Student: How does a nanobody grip a surface where greasy side chains lie among charged ones? The target is a DUF4911 domain-containing protein from Spirochaetaceae.

Target sequence: MKFLGMDEINKKDTLIYYRNEYTGLASFALIGDRRSSVRFSSTVEIKPTGERDIIVELLDKIDYPVIPIIKSLKDEIMNIEKEGFPV

Starting nanobody: QVQLQESGGGVVGPGGSLRLACAFSGRTSNIYELAWFRQTPGEERDFVAAIAVTKPTTSYGDFVEGRFTITRDNAKNTVNLQMNFLKPEDTADYYCAALTQLGPFNYKLYWGQGTQVTVSS

Here is the predicted structure of the unmutated complex.
């Protein structure tokens, strides 16, 4: 299984400067050239130290192990936090 | 909180076998899924294998190609990785991971400290 990226990414205006919220669609390549997508939401809280606490929620049921999906989403959300939200 | 302790790493020749073990302790009752990842210096952690806790579902990274098998022992709170036909490119730090379910759609991922596997002649 391979993470292909995120689409339809939306950053919500939360009015809370230490909290960012995202929604989107994550795409994965499965065995046999099959593709699957899962809707997600994520909350990022920025601690006073500058450290980010990232929570990812999957909004669709999936039949395959969840850990690689959660890991890939957290990594990509962290990348967006460091690089800035793409237009 | 969940604590994870890996063991079983070491040095083996090409084509050899190793068995990794990971012991879980702490609040293990809400563990949803268990996995192994591996990492070489300067790279992101790469997915090796995962196993669901409540159903007979496993998944493997493409590079595994049927050579590794993940199993769990609920009585001992362990997850194991049997690695056969090892290649030099399997040389890495291997990390155990546990996914806990905090709510219906809310997960927390915990990591062990890692165990080194070196495949060399």
């Amino acid at each position: 299984m391979k993470f292909l990226g995120m689409d339809e990414i939306n950053k919500k205006d939360t009015l809370i400067y230490y909290r960012n919220e995202y929604t989107g669609l994550a795409s994965f390549a499965l065995i046999g050239d099959r593709r699957s997508s899962v809707r997600f939401s994520s909350t990022v809280e920025i601690k006073p130290t500058g450290e980010r606490d990232i929570i990812v929620e999957l909004l669709d049921k999936i039949d395959y192990p969840v850990i690689p999906i959660i890991k890939s989403l957290k990594d990509e959300i962290m990348n967006i936090e460091k690089e800035g939200f793409p237009v | 909180q969940v604590q994870l302790q890996e063991s079983g790493g070491g040095v083996v020749g090409p084509g050899g076998s190793l068995r990794l073990a990971c012991a879980f302790s702490g609040r293990t009752s809400n563990i949803y899924e268990l996995a192994w990842f591996r990492q070489t210096p300067g790279e992101e952690r790469d997915f090796v294998a995962a196993i669901a806790v409540t159903k007979p579902t496993t998944s493997y990274g493409d590079f595994v190609e049927g050579r590794f098998t993940i199993t769990r022992d609920n009585a001992k709170n362990t997850v194991n990785l049997q690695m056969n036909f090892l290649k030099p490119e399997d040389t890495a730090d291997y990390y155990c991971a546990a996914l806990t379910q905090l709510g219906p759609f809310n997960y927390k991922l915990y990591w062990g400290q890692g165990t080194q596997v070196t495949v060399s002649s």

Tutor: It must bury nonpolar surface without stranding polar groups. Every structure and outcome here is a computer prediction, not a measurement. Numbering runs sequentially along each chain, without an antibody scheme. Initially, the binder's loops and framework meet the target's P65, V66, I67, P68 and K71, at the start of a helix. Each design is compared with the incumbent, the best so far.

Student: What about E to V at position 33 and L to T at 34, in CDR1?

Tutor: Binder E33 lies against target P65, V66 and I67, hydrogen bonding to the backbone of the latter two; L34 grazes I67. The pair is predicted to be damaging, and no reliable pose emerges. Valine cannot make those side-chain hydrogen bonds, though either substitution could be responsible.

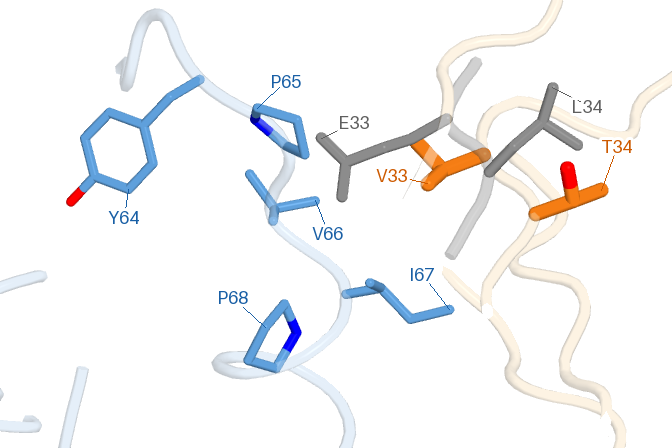
E to V at 33 and L to T at 34 near target P65, V66 and I67, with old side chains gray, new ones orange and target residues blue. Each close-up shows one of several predicted models, with close polar atoms joined by dashes; the text follows the consensus of the predictions, so the two can differ.

Student: And A to V at position 35, S to V at 59 and L to F at 99?

Tutor: Binder A35 touches target I67, S59 touches P65, and L99 touches V66 and I67. The design is far inferior by the score, with no trustworthy placement. All three side chains grow, so crowding is plausible.

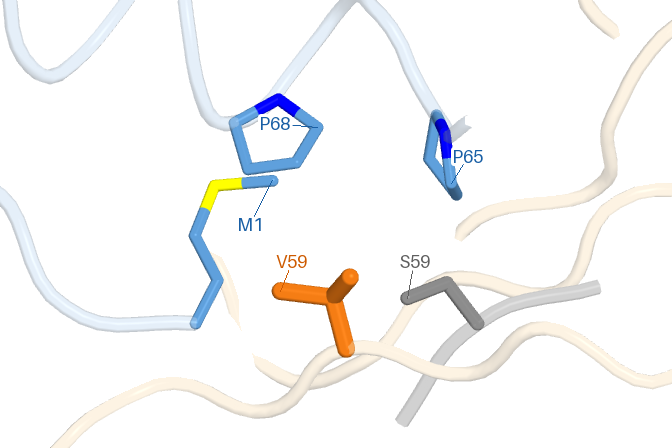
S to V at 59 beside target M1, P65 and P68.

Student: Suppose we make S to M at position 59 alone, in CDR2?

Tutor: The serine rests on target P65. Methionine is predicted to be tolerated, and the start remains the incumbent. It also reaches target M1 and Y64, but contacts with V66 and I67 loosen elsewhere, perhaps cancelling the gain.

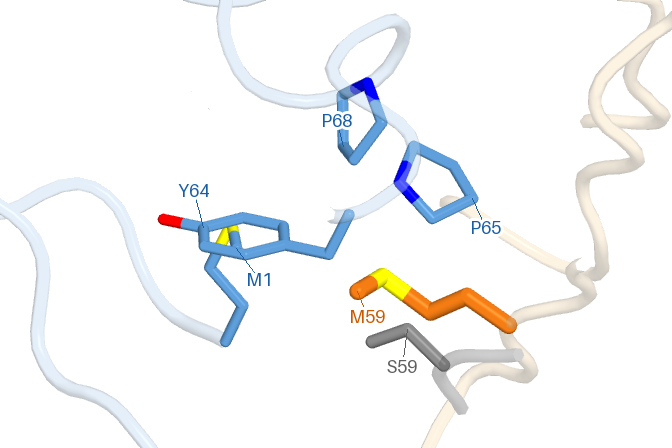
S to M at 59 among target M1, Y64, P65 and P68.

Student: How about V to W at position 53, F to R at 105 and N to H at 106?

Tutor: Binder V53 has no steady contact. In CDR3, F105 skims target V56, E57 and L58, and N106 skims I55 and E57. This design is superior by the score and becomes the incumbent. Binder R105 pairs backbones with target L58 and touches K61, while H106 hydrogen bonds to E57. Binder Y107 gains a backbone bond to target V56, and binder E44 a salt bridge to K71. W53 finds no steady partner. CDR3 probably benefits from engaging the target's strand, but no substitution is isolated.

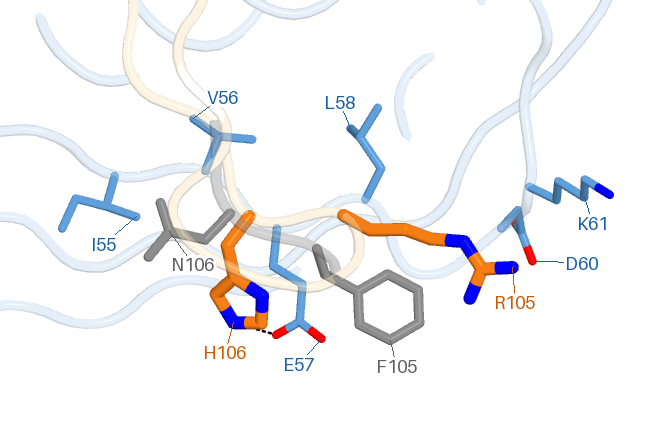
F to R at 105 and N to H at 106 along target I55, V56, E57, L58 and K61.

Student: What does S to M at position 59 do in this background?

Tutor: Again the serine starts on target P65. This time methionine is predicted to be advantageous, and it is kept. Its flexible, nonpolar chain spans target M1, Y64 and P65, as before. Those contacts don't explain the different outcome; perhaps the altered CDR3 lets them count.

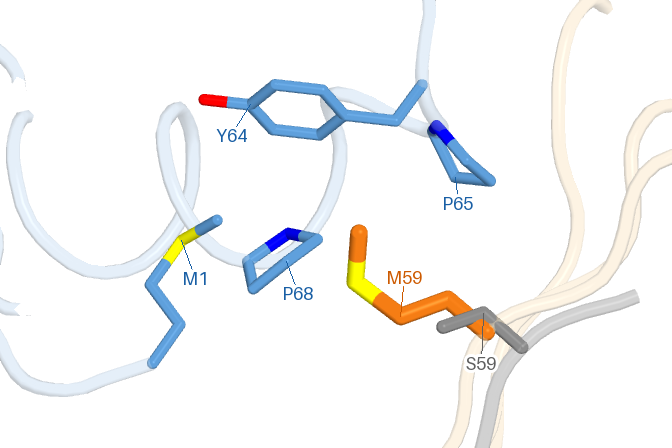
S to M at 59 with target M1, Y64, P65 and P68.

Student: Next, P to D at position 104 and Y to T at 107?

Tutor: Binder P104 has no lasting contact. Y107 pairs backbones with target V56 and lies against L58, V66 and I70. By the score the design is superior, so both carry forward. Binder T107 makes a backbone hydrogen bond to target K74, H106 takes over the V56 pairing and the I70 contact, and R105 meets I55. The loop seems to settle differently along the strand, which may outweigh placing D104 near the like charge of target E57.

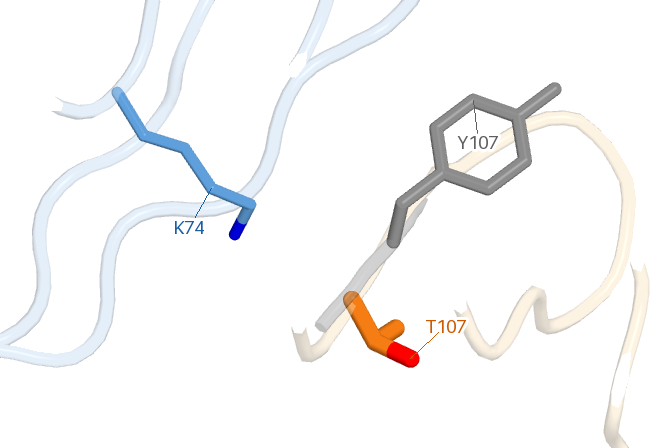
Y to T at 107 near target K74, with the old binder laid onto the new pose.

Student: What follows from E to A at position 33, D to R at 104 and H to D at 106?

Tutor: Binder E33 bonds to the target's helix backbone, D104 adjoins target E57, and H106 holds V56 and I70. The combination is predicted to be severely damaging and yields no dependable pose. Arginine might suit E57, but any benefit is hidden, plausibly by disturbing both other attachments.

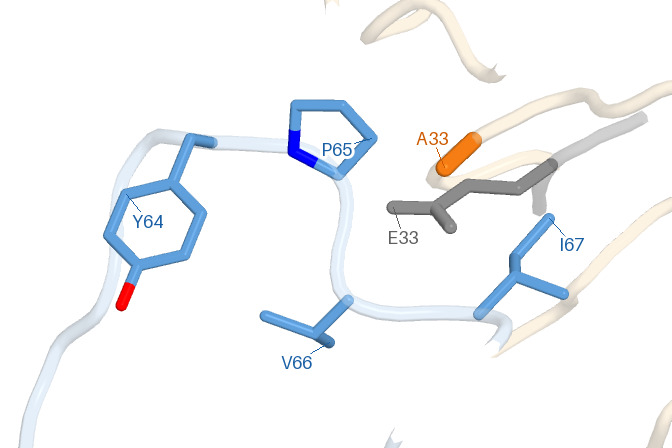
E to A at 33 facing target Y64, P65, V66 and I67.

Student: And H to L at position 106 with K to E at 108?

Tutor: Binder H106 pairs with target V56 and touches I70; K108 brushes D53 and K74. The result is greatly inferior by the score. L106 only grazes target I55, V56 and V66, losing the backbone pairing, and E108 has no steady contact. Leucine may seat the loop poorly, or target D53 may repel the glutamate.

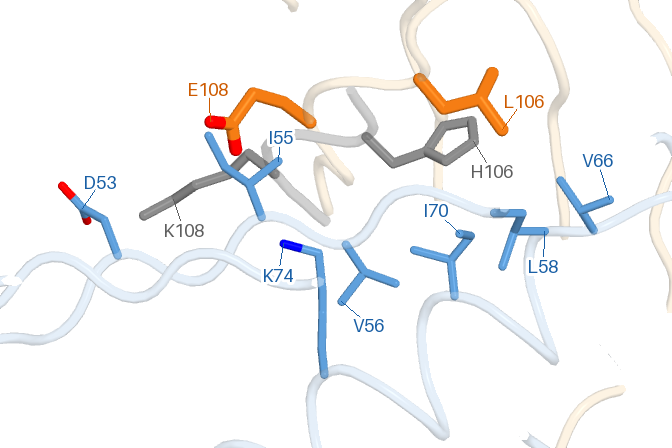
H to L at 106 and K to E at 108 near target D53, I55, V56, I70 and K74.

Student: Consider M to S at position 59, L to A at 99 and H to L at 106.

Tutor: Binder M59 covers target M1, Y64, P65 and P68; L99 covers I67 and I70; H106 holds V56 and I70. These substitutions are predicted to be very damaging. S59 keeps only P65, A99 only I67, and L106 moves to target E57. Losing both packing and strand pairing probably hurts, in unknown shares.

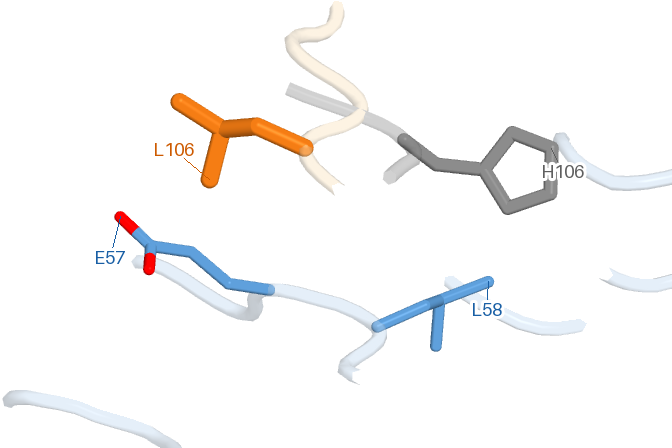
H to L at 106 near target E57 and L58, with the old binder laid onto the new pose.

Student: What about L to A at position 99 by itself?

Tutor: The leucine bridges target I67 and I70. Alanine alone is far inferior by the score. It keeps I67 but loses I70, and the pose shifts, suggesting that leucine helps seat the binder on the helix.

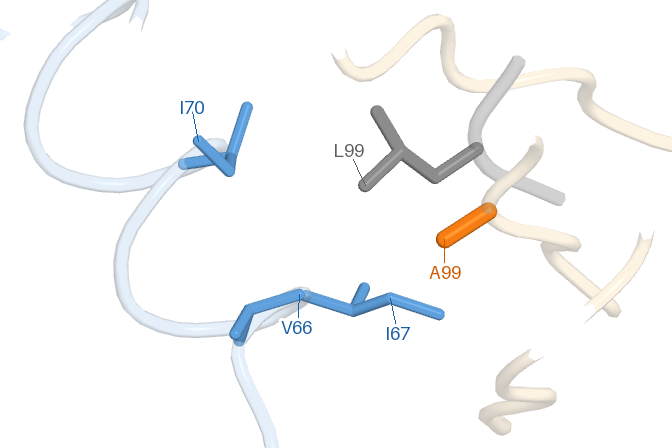
L to A at 99 beside target V66, I67 and I70.

Student: How do T to V at position 57, D to P at 104 and T to K at 107 fare?

Tutor: Binder T57 touches target P65, D104 touches target E57, and T107 bonds to K74. Together they are predicted to be strongly damaging. Binder V57 adds target Y64, but P104 loses steady contact, K107 merely brushes I70, and H106 loses its pairing with V56. The dislodged CDR3 is a likely cause.

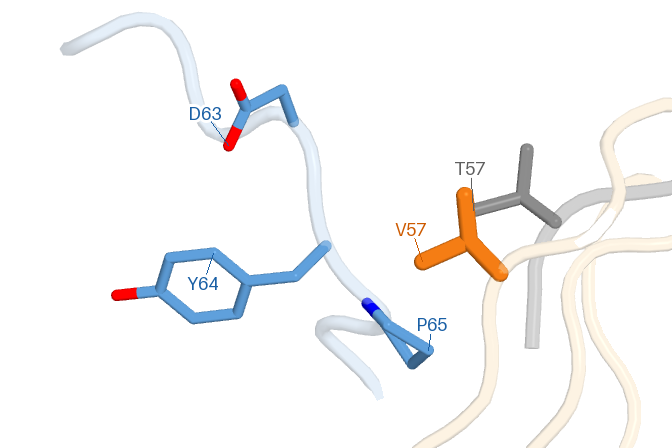
T to V at binder position 57 near target D63, Y64 and P65.

Student: And L to M at position 99?

Tutor: Leucine, again, sits on target I67 and I70. By the score, methionine is much inferior. It touches both residues too, so its contacts don't explain the loss. Leucine's branched shape may fit more precisely than an unbranched, flexible chain.

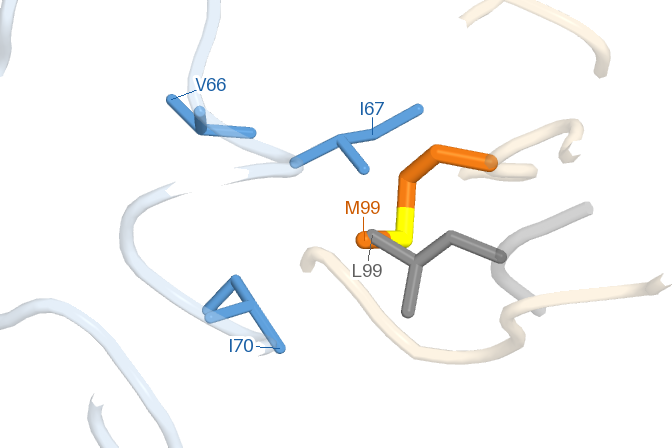
L to M at 99 against target V66, I67 and I70.

Student: Take A to P at position 97 with L to S at 99.

Tutor: Binder A97 grazes target I67, beside L99 on I67 and I70. The prediction is that the pair is highly damaging. P97 still grazes I67, while S99 loses I70. A small polar residue probably covers these isoleucines poorly, and proline may also strain the binder's backbone.

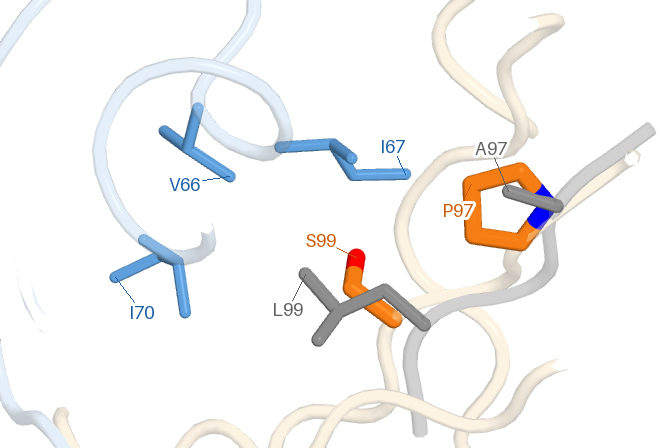
A to P at 97 and L to S at 99 near target V66, I67 and I70.

Student: What happens with E to F at position 33?

Tutor: The glutamate touches target P65 and V66 and bonds to the backbone of V66 and I67. Phenylalanine is predicted to be severely damaging, leaving no credible pose. A helix's first turn exposes backbone NH groups that a carboxylate can cap. Phenylalanine cannot, nor can valine or alanine, which may explain why all three accompany losses.

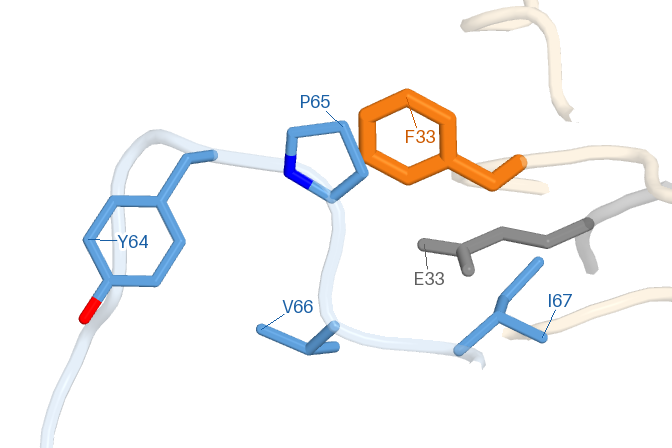
E to F at 33 facing target Y64, P65, V66 and I67.

Student: And next door, Y to H at position 32?

Tutor: The tyrosine only brushes target V66. Histidine is predicted to be tolerated, leaving the incumbent in place. It makes no steady contact, so that light touch seems dispensable.

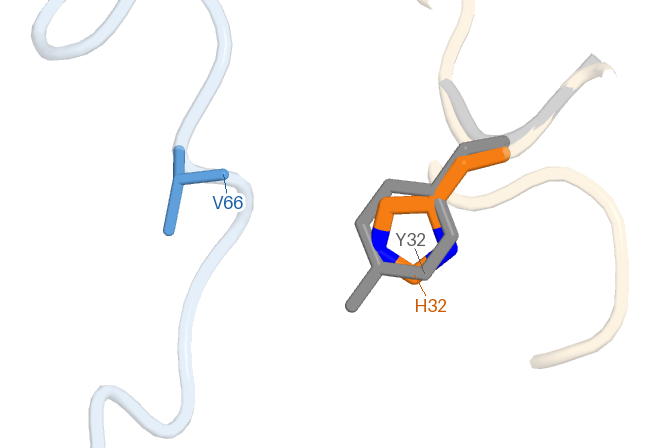
Y to H at 32 near target V66.

Student: What about Y to G at position 32?

Tutor: This replaces the same tyrosine at the edge of target V66. The design is superior by the score and takes over as incumbent. G32 has no steady contact, but binder H106 gains target V66 and T107 gains I55. Removing the ring, which histidine only shrinks, may make room or let CDR1 relax.

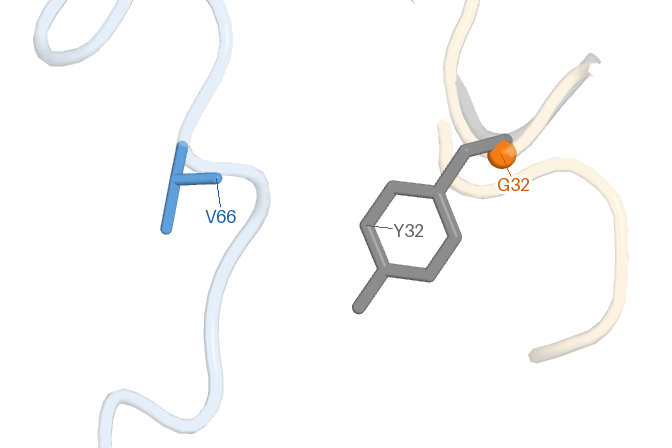
Y to G at 32 near target V66.

Student: And I to V at position 51?

Tutor: Binder I51 makes only glancing contact with target P65. The score is essentially unchanged, so isoleucine stays. Valine touches P65 just as lightly, suggesting that the missing carbon matters little.

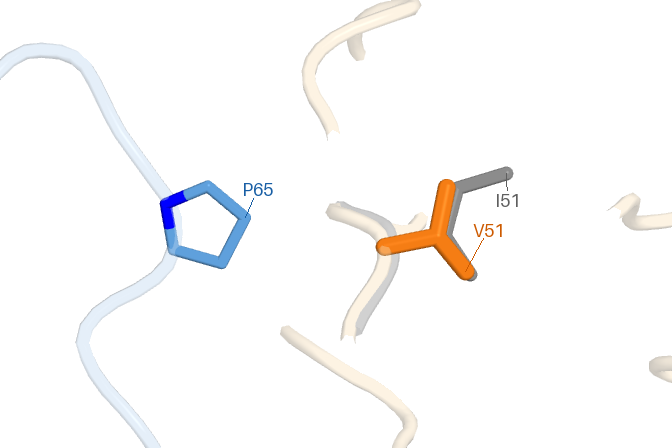
I to V at binder position 51 near target P65.

Student: What of E to A at position 33, T to V at 57 and T to D at 107?

Tutor: Binder E33 caps the target's helix, T57 skims target D63 and P65, and T107 touches I55 and bonds to K74. This design is far inferior by the score. A33 touches I67 without the hydrogen bonds, V57 rests on Y64 and P65, and D107 keeps the K74 bond but loses I55. The missing cap is a likely contributor, though not isolated here.

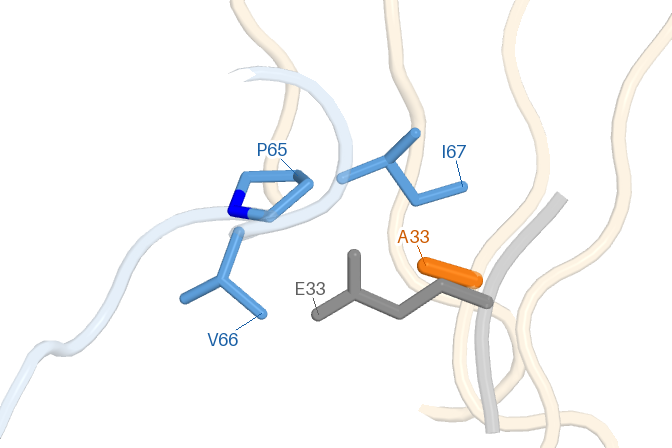
E to A at 33 beside target P65, V66 and I67.

Student: Where does that leave us?

Tutor: The best design carries G32, W53, M59, D104, R105, H106 and T107. It is far superior to the start by the score, with a confidently predicted interface.

Its sequence: QVQLQESGGGVVGPGGSLRLACAFSGRTSNIGELAWFRQTPGEERDFVAAIAWTKPTTMYGDFVEGRFTITRDNAKNTVNLQMNFLKPEDTADYYCAALTQLGDRHTKLYWGQGTQVTVSS

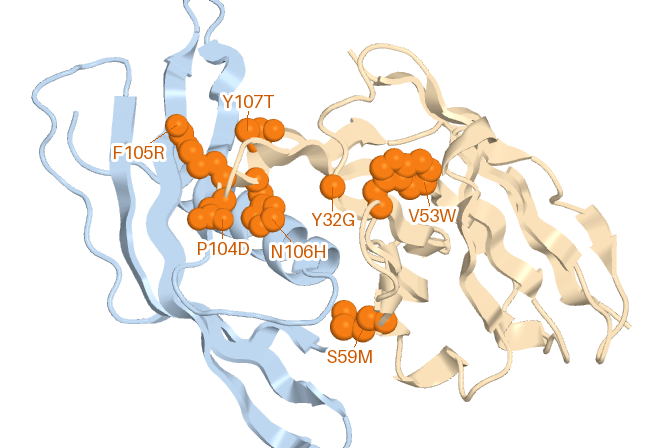
The final complex, with the target pale blue, the binder pale orange and side chains that differ from the start as orange spheres.

Student: So what does this target want from a binder?

Tutor: At the helix, the predictions favor glutamate at binder position 33 to cap the backbone of target V66 and I67, and leucine at 99 to fit I67 and I70. They favor glycine at 32 and, with the revised CDR3, a long nonpolar methionine at 59 over target M1, Y64 and P65. Binder F37, F47, L109 and W111 supply further packing around target I67, P68 and K71.

At the strand, they favor a CDR3 that pairs backbones with target V56 through H106. Binder R105 and T107 lie on target I55, T107 bonds to K74, and K108 forms a salt bridge with D53. The evidence here supports the combination more firmly than any one residue.

They disfavor nonpolar replacements at 33, exchanging the leucine at 99 even for methionine, and combinations that undo the strand pairing. Extra greasy contact does not appear to compensate for losing those backbone hydrogen bonds.